Scientist: The target is purine nucleoside phosphorylase from the Bacteroidota/Chlorobiota group: MKIIKAFNDDRLLSGITQVDNTEFPWPGYSFSISPATTPEHVERSYLALARELDVDRERIVTVHQVHGTEILVADSRTQAQADALITTTPGLIVGVKLADCCGVLMYDASVGVVAAIHSGWRGTAGNIVGKTIEILTSRFKTKTSDIRVWLSPCASGSHYEVGEDVFQVLAKHCTPLGSKWLFDNHQAIRDQCFSAGIGEQNIDVRSECTITDEQWHSYRRDGERSGRMLAFIGLRFTPEKSQ

The starting minibinder is: VQLDIEENEAFLREVFEQYEPDEEGNYDLDYGQFNQFVQRQLRQLLQQGLLDEEEAAEQQRRMDRLFSNFLRRWVQ

Predicted complex (target, then binder):
Amino acid sequence: MKIIKAFNDDRLLSGITQVDNTEFPWPGYSFSISPATTPEHVERSYLALARELDVDRERIVTVHQVHGTEILVADSRTQAQADALITTTPGLIVGVKLADCCGVLMYDASVGVVAAIHSGWRGTAGNIVGKTIEILTSRFKTKTSDIRVWLSPCASGSHYEVGEDVFQVLAKHCTPLGSKWLFDNHQAIRDQCFSAGIGEQNIDVRSECTITDEQWHSYRRDGERSGRMLAFIGLRFTPEKSQ
Amino acid sequence: VQLDIEENEAFLREVFEQYEPDEEGNYDLDYGQFNQFVQRQLRQLLQQGLLDEEEAAEQQRRMDRLFSNFLRRWVQ
Repeated sequence: MKIIKAFNDDRLLSGITQVDNTEFPWPGYSFSISPATTPEHVERSYLALARELDVDRERIVTVHQVHGTEILVADSRTQAQADALITTTPGLIVGVKLADCCGVLMYDASVGVVAAIHSGWRGTAGNIVGKTIEILTSRFKTKTSDIRVWLSPCASGSHYEVGEDVFQVLAKHCTPLGSKWLFDNHQAIRDQCFSAGIGEQNIDVRSECTITDEQWHSYRRDGERSGRMLAFIGLRFTPEKSQ
Repeated sequence: VQLDIEENEAFLREVFEQYEPDEEGNYDLDYGQFNQFVQRQLRQLLQQGLLDEEEAAEQQRRMDRLFSNFLRRWVQ
């Protein structure tokens, strides 16, 4: 399975899946129910990821994303509707499903907390990233100087065409394009991190556009044929030293 | 004993009319609602001794195919 690592930190399992047709024909591995997949196809994709990460399938936890701002603190599998997950449970892998929306991964290794956030334009307008950081600092006693942030490939500000509904709530990050606008979700999210006290040195941003780079699933590009990527993060178990 | 295709497809239509797909075209909520309905039917038939576990698993796969075929027709 093709995976890009998010953080170079051996205490973590973190990354994002790419388009990969090794086990399945197009769309390949895919992590949400869609017209392009069956429920069995999706479950087999999660099983393949679990093998790749050397974890039990039950350790990979997602939510039913609704493009809102609800944030779940998770310790096991759930059927909850939310758009972000936080966990302190070692060996639990939290993930968000993506095709053009930005996946935001966060951690503080000194506290032992990780988060996975789904931020499309609605979640960005509602500041789900800032709300997640507030929970990390107020509930888990993180310091913003200790939080590391990674932003996934997404629909880029060079290609992400949006209409009046997005412009009305995110105008600061929209630029005109004829009768429409281009929306820079990466920059909007970066600004939310800055406003929450995260320094630029702690934010790593992928430069790929999902719309133009076919190594990434894109609903804008492929519509009903599109698969879904999983952006994921979890704390590793470190075996106890003998002696 | 087999689950009723017409009844389950009618329930699917109600689910799809109630829940809009998200901006990324995900149907995880729709499937969740449908599968809950299927699971209730299978538990009842298992309790009545009208199916065994292997037969119930086959009916589950049959309903998953119904879902996927219905979804494809729904979106064209």

Colleague: Every structure and outcome here is computed, and none has been confirmed by experiment.

Scientist: The binder's L71, in helix 3, rests against the target's S34 and P35. True or false: L71P weakens predicted binding.

Colleague: True, it becomes far weaker in the prediction, and the mutant cannot be placed reliably on the target. Proline probably distorts the helix as well as removing the leucine's packing. The starting design remains our template, the best design so far.

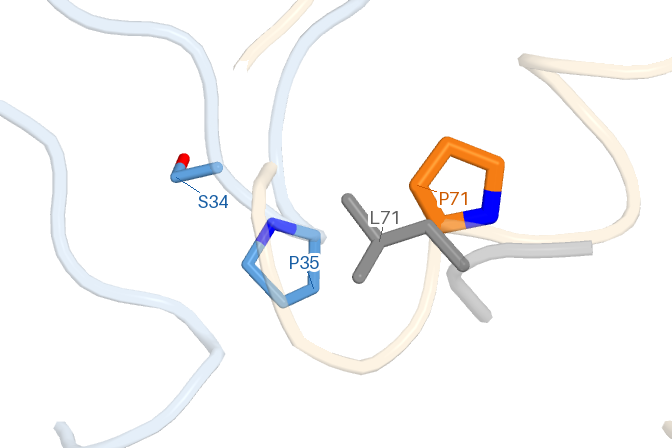
L71P is overlaid on the earlier pose, with the old side chain gray, the new one orange and target residues S34 and P35 blue. These views use one predicted model apiece and draw its polar contacts as dashes; some don't hold up in repeat predictions, and the text doesn't count them.

Scientist: F67, in the same helix, touches the target's I33. Is F67L likely to reinforce the interaction?

Colleague: No, it is predicted to undermine it severely, and no dependable bound arrangement emerges. Leucine is still hydrophobic, so the ring's size or shape may be what matters, either against I33 or within the binder's own fold.

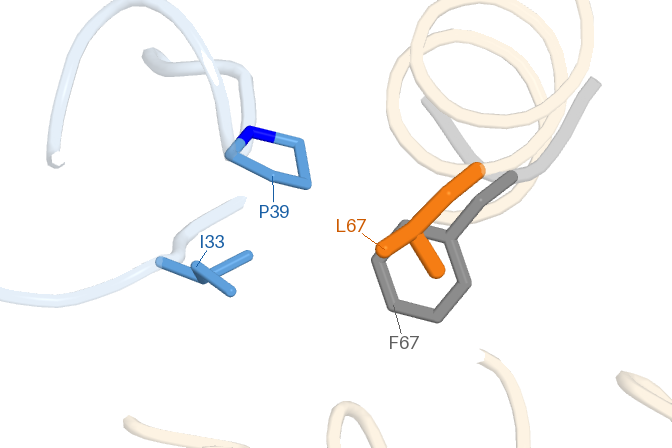
F67L is shown with target residues I33 and P39.

Scientist: L29, in binder helix 2, lies against the target's H64 and Q81. Comment on whether L29E favours or disfavours binding.

Colleague: It favours predicted binding and joins the template. Glutamate keeps the packing and adds hydrogen bonds to H64 and Q81, polar partners that plausibly suit it better than leucine. Next door, the binder's D28 gains contact with the target's H64 and a salt bridge to its K97.

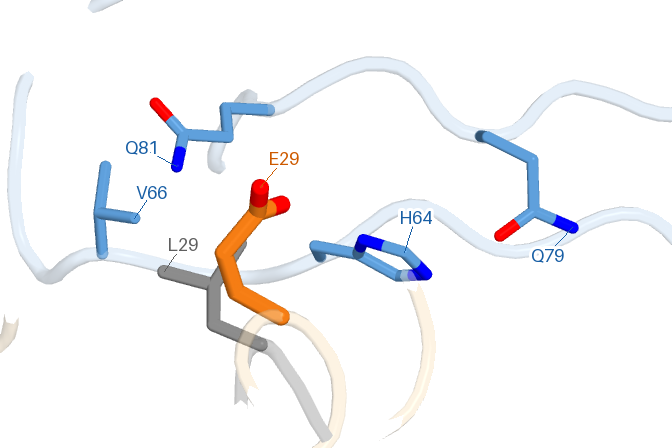
L29E is shown with target residues H64, V66, Q79 and Q81.

Scientist: The binder's D64, in helix 3, touches the target's P39. Could you check whether D64V gives the target a stronger partner than the template?

Colleague: No, a much weaker one is predicted. Valine still meets P39 and also reaches the target's E40, so the contacts don't explain the drop.

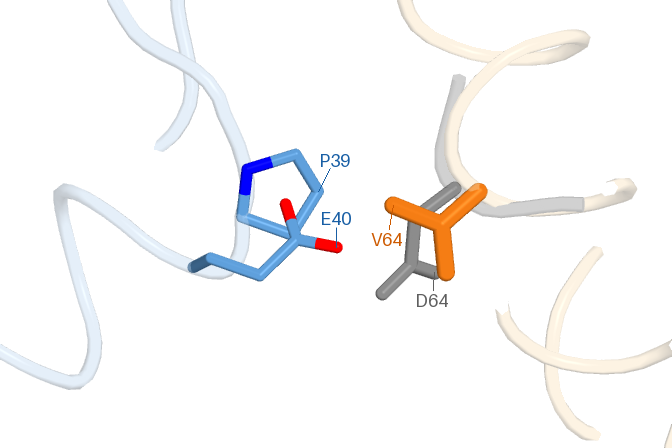
D64V is shown with target residues P39 and E40.

Scientist: N26, in the binder's loop, touches the target's S32 and hydrogen-bonds to its R228. True or false: N26Q makes a weaker binder.

Colleague: True, modelled binding weakens. Glutamine stays against S32 but loses the bond to R228. In this template, the longer side chain may put the amide out of position.

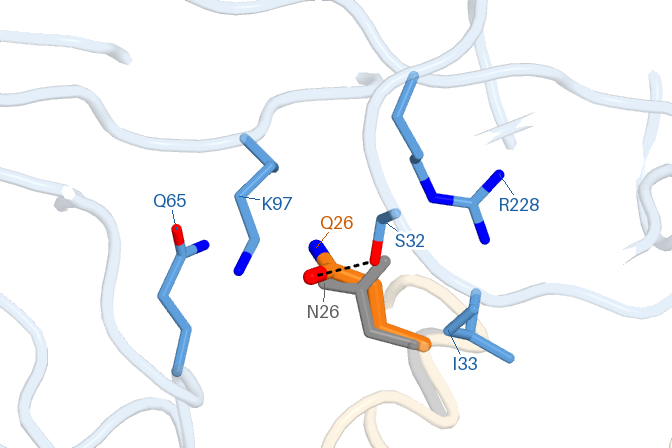
N26Q is shown with target residues including S32 and R228.

Scientist: The binder's loop residues D22 and E23 touch the target's H67, and E23 forms a salt bridge with its R122. The binder's D28 bonds to the target's S32, I33 and K97, while V75, in helix 3, meets the target's P35 and E224. Are D22V, E23S, D28N and V75I together likely to reinforce the interaction?

Colleague: No, they are expected to undermine it badly, and the mutant has no trustworthy placement. Removing the acids that pair with R122 and K97 is a plausible cause, but no single mutation can be blamed.

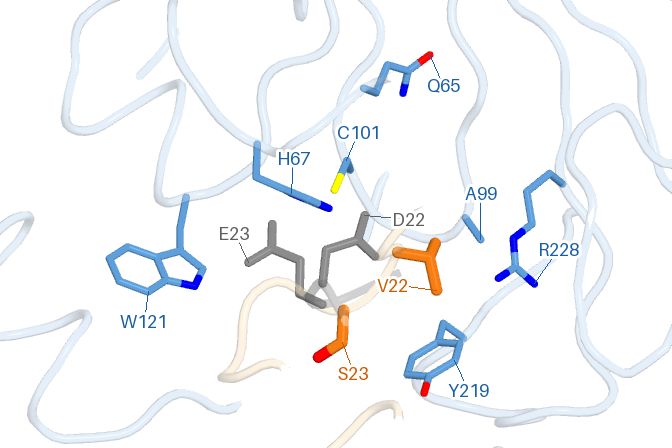
E23S and D22V are shown with target residues including H67, C101 and W121.

Scientist: Does D22S alone, at that contact with the target's H67, favour or disfavour binding?

Colleague: It does neither in the prediction, so the template keeps D22. Serine only grazes the target's Q65 and H67, which suggests that this position's charge and packing contribute little.

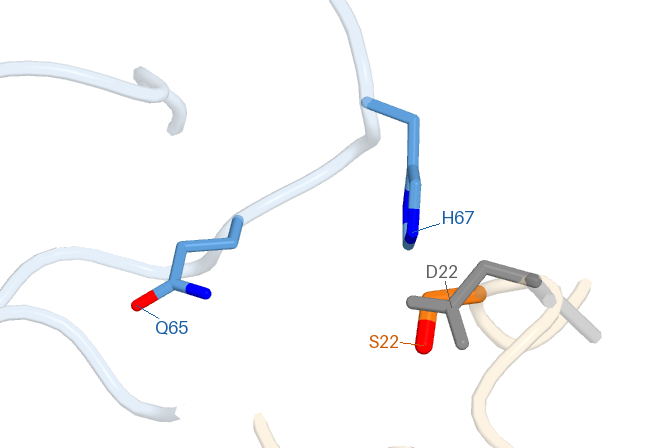
D22S is shown with target residues Q65 and H67.

Scientist: The binder's V75 sits against the target's P35 and E224. Does V75N give the target a stronger partner?

Colleague: No, a weaker one, as modelled. Asparagine hardly reaches either residue. A polar amide may be a poor match for the proline ring, and asparagine is also a weak helix former.

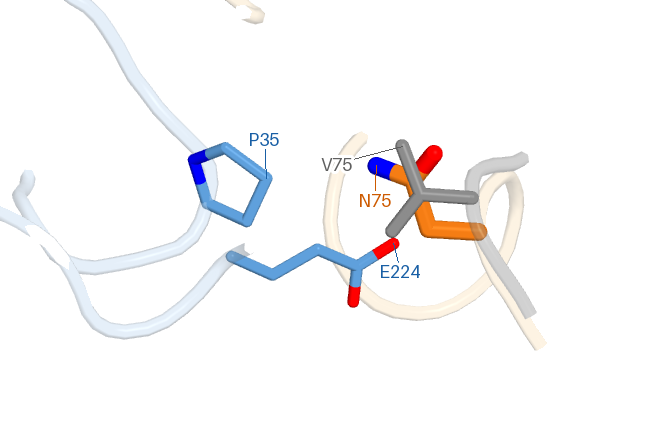
V75N is shown with target residues P35 and E224.

Scientist: S68, in binder helix 3, just brushes the target's T37, T38 and P39. True or false: S68M weakens binding.

Colleague: False, predicted binding strengthens, and M68 enters the template. Methionine settles against the target's P35, T38 and P39. Its long, flexible, nonpolar side chain probably fills space beside the prolines that serine leaves open.

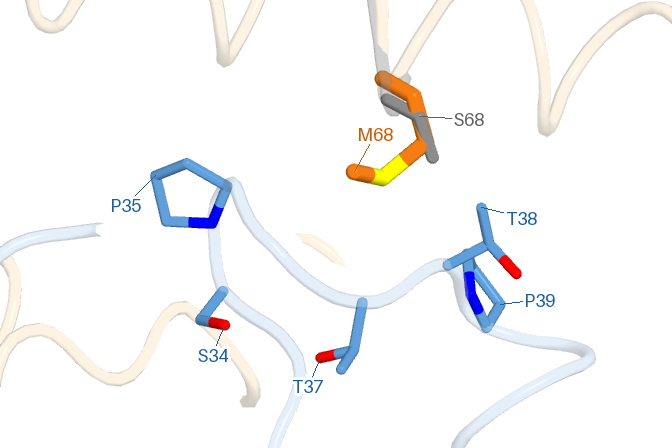
S68M is shown with target residues including P35, T38 and P39.

Scientist: In the binder's loop, E24 hydrogen-bonds to the target's A99, C101, H118 and R228, and Y27 lies on the target's I33 and P35. Are E24F and Y27M likely to reinforce the interaction, combined with D22Y at the H67 contact and M68N beside the target's prolines?

Colleague: No, the prediction is far worse, with no reliable docked structure. Phenylalanine cannot make glutamate's side-chain hydrogen bonds, and asparagine lacks methionine's nonpolar reach. Either could matter, but the four mutations cannot be separated here.

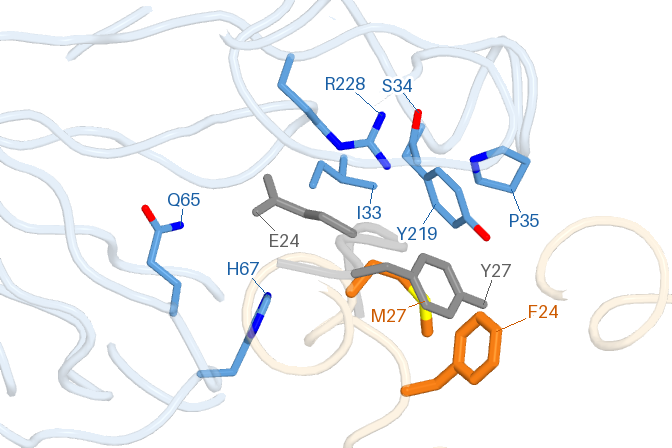
E24F and Y27M are overlaid on the earlier pose, with target residues including I33, P35 and R228.

Scientist: V15 and Q18, in binder helix 1, make no lasting target contact. N26 meets the target's S32 and R228, and V75 its P35 and E224. Comment on whether V15L, Q18R, N26Q and V75A together favour binding.

Colleague: They favour it in the prediction, and all four pass into the template. Q26 now lies against the target's H67, and A75 keeps the E224 contact. The binder's Y27 leaves the target's I33 and hydrogen-bonds to E224, while the binder's R72 gains packing against P35.

Scientist: How does that square with N26Q doing worse alone?

Colleague: Its effect may depend on its surroundings, or the other mutations may outweigh its cost. The contacts rearrange, and the gain can only be assigned to the set.

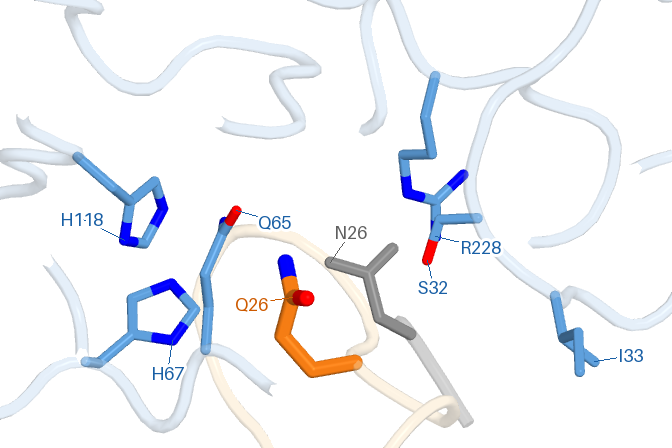
N26Q is shown with target residues including S32, H67 and R228.

Scientist: The binder's G32, in helix 2, scarcely meets the target's H64. Could you check whether G32S makes a stronger partner?

Colleague: No, an equivalent one is predicted, and glycine stays. The serine only skims the target's H64 and Q79, probably too lightly to matter.

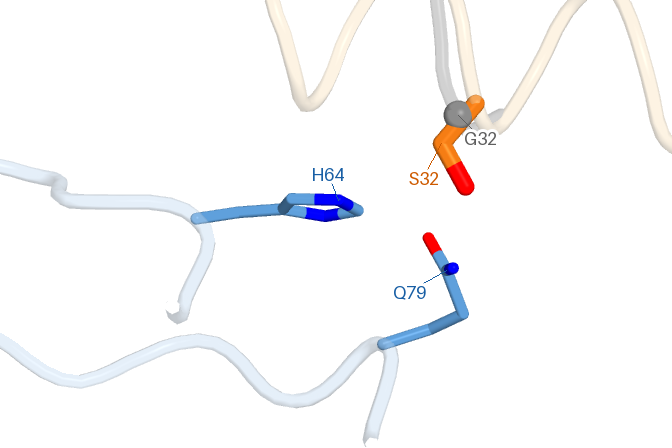
The binder's G32S is shown with target residues H64 and Q79.

Scientist: In this template, the binder's D64 has only a glancing contact with the target's P39. True or false: D64V weakens binding here.

Colleague: True, computed binding is again far weaker. Valine packs against P39, but the binder's G25 and D28 lose their hydrogen bonds to the target's R228 and S32, respectively, although other contacts form. Valine's branched side chain suits helices poorly and might shift helix 3, but the local contact offers no explanation.

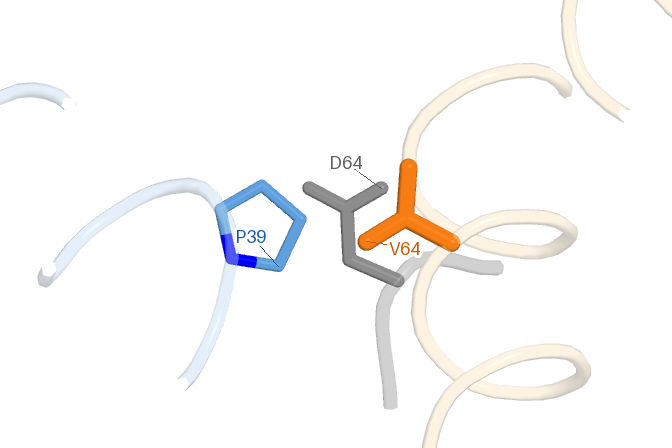
D64V is shown with target residue P39.

Scientist: The binder's G25 bonds through its backbone to the target's R228, and Y31, in helix 2, rests on the target's I33 and P39. Are G25R and Y31H likely to reinforce the interaction, along with D22F at the H67 contact and M68L beside the target's P35, T38 and P39?

Colleague: No, they are predicted to undermine it greatly. F22 reaches the target's Y160 and V162, and R25 keeps the R228 bond while touching the target's Y219. However, H31 only brushes I33, and L68 retains just P39. Thinner packing along that stretch may outweigh the new contacts, though no mutation is isolated.

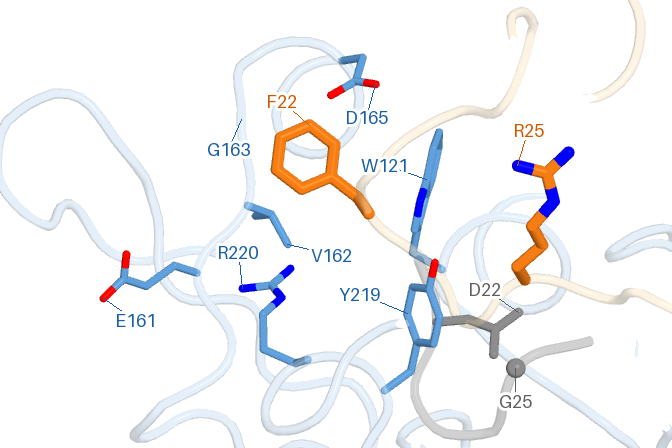
D22F and G25R are shown with the old binder overlaid on the new pose, near target residues including V162 and Y219.

Scientist: The binder's E24 and G25 both bond to the target's R228, with E24 also reaching its A99, C101 and H118. The binder's D28 pairs with the target's K97, and E29 with its H64 and Q81. Do E24V, G25V, D28S and E29L favour or disfavour binding?

Colleague: They strongly disfavour modelled binding, and the binder shifts position. Neither valine holds a steady target contact, S28 bonds to H64 instead, and L29 packs without hydrogen bonds. The loss of so much of the polar network is the likely cause.

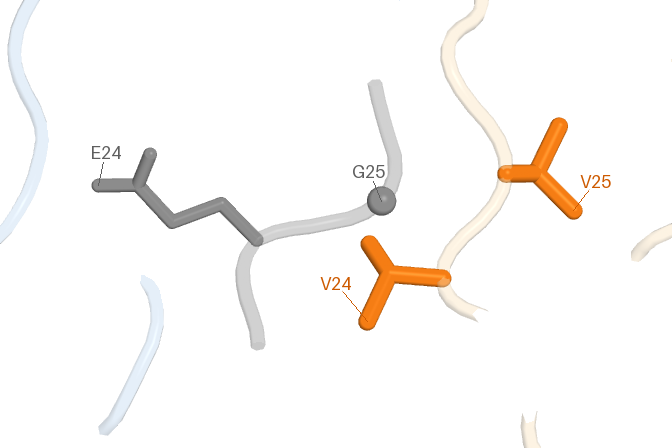
E24V and G25V are shown with the old binder overlaid on the new pose and no target residue close enough to draw.

Scientist: E58, in binder helix 3, has no stable contact with the target. Does E58R make a stronger partner?

Colleague: No, a comparable one in the prediction, so the template is unchanged. Arginine makes no steady contact either, so the charge reversal is probably too remote to count.

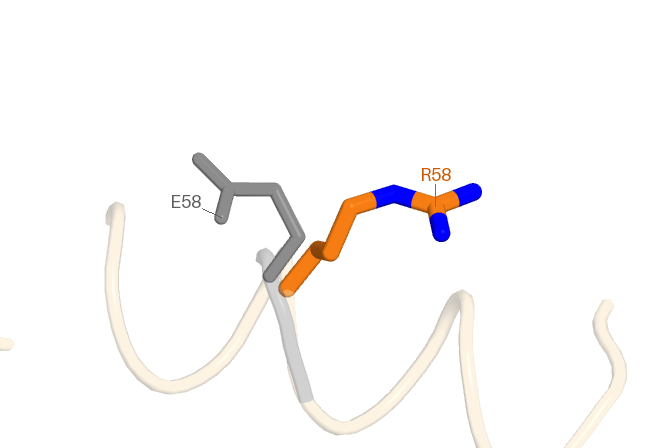
E58R is shown with no target residue near enough to draw.

Scientist: The binder's Y31 spans the target's I33 and P39. True or false: Y31H alone weakens binding.

Colleague: True, and the predicted loss is large. Histidine keeps I33 but loses P39. Some contacts appear elsewhere, but the binder's G25 and D28 lose their bonds to the target's R228 and S32. Tyrosine's larger ring may bridge this nonpolar patch and so help position the loop.

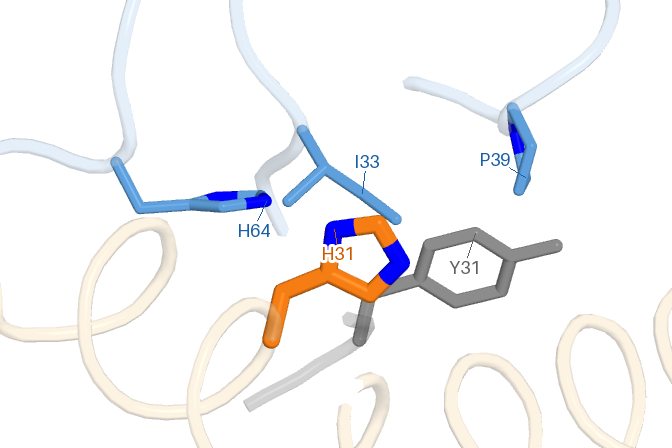
Y31H is shown with target residues I33, P39 and H64.

Scientist: The binder's E23 touches the target's H67, C101 and W121, bonds to the W121 backbone and forms a salt bridge with R122. Is E23L likely to reinforce the interaction?

Colleague: No, it is expected to undermine it. Leucine meets the target's V66 instead. The binder's D22 takes over the R122 salt bridge, but E24 loses its bond to the target's A99 backbone. The neighbouring acid seems to compensate only partly.

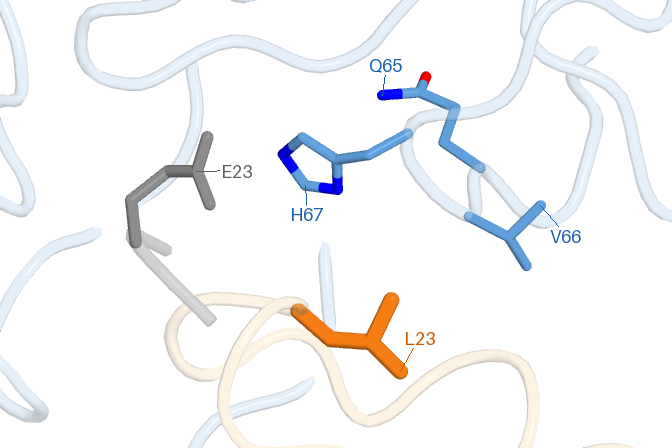
E23L is shown with the old binder overlaid on the new pose, near target residues Q65, V66 and H67.

Scientist: Which design is best overall?

Colleague: The template carrying V15L, Q18R, N26Q, L29E, S68M and V75A. Its predicted binding is far better than the starting design's, and its interface is modelled with confidence. Its sequence is: VQLDIEENEAFLRELFERYEPDEEGQYDEDYGQFNQFVQRQLRQLLQQGLLDEEEAAEQQRRMDRLFMNFLRRWAQ

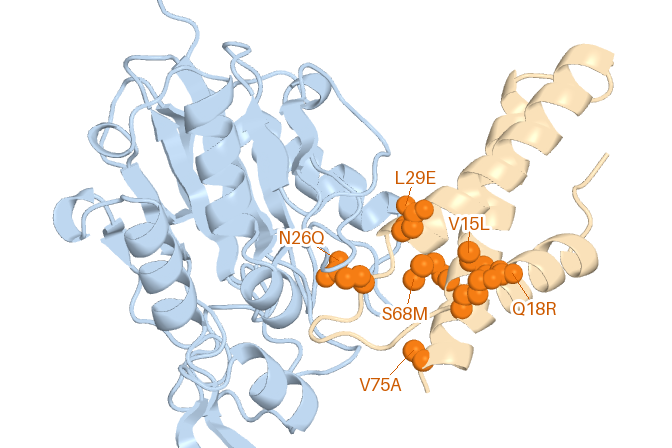
The final complex is shown with the target pale blue, the binder pale orange and side chains that differ from the start as orange spheres.

Scientist: What does this target want from a binder?

Colleague: The predictions favour acids in the binder's loop and helix 2: E23 for the target's W121 and R122, E24 for its A99, C101 and H118, D28 for its S32 and K97, and E29 for its H64 and Q81. Single mutations support E23 and E29, whereas the case for E24 and D28 rests on contacts and combined mutants.

They also favour large nonpolar or aromatic side chains against the target's stretch from I33 to P39, supplied by the binder's Y31, M68 and L71. The binder's F67 seems worth keeping too, although it is not among the final contacts.

On the binder, they tolerate serine at 22 or 32 and arginine at 58, while Q26 and A75 are supported only as part of a set. They disfavour proline at 71, valine at 64, asparagine at 75, histidine at 31, leucine at 23 or 67, and removing several interface acids at once.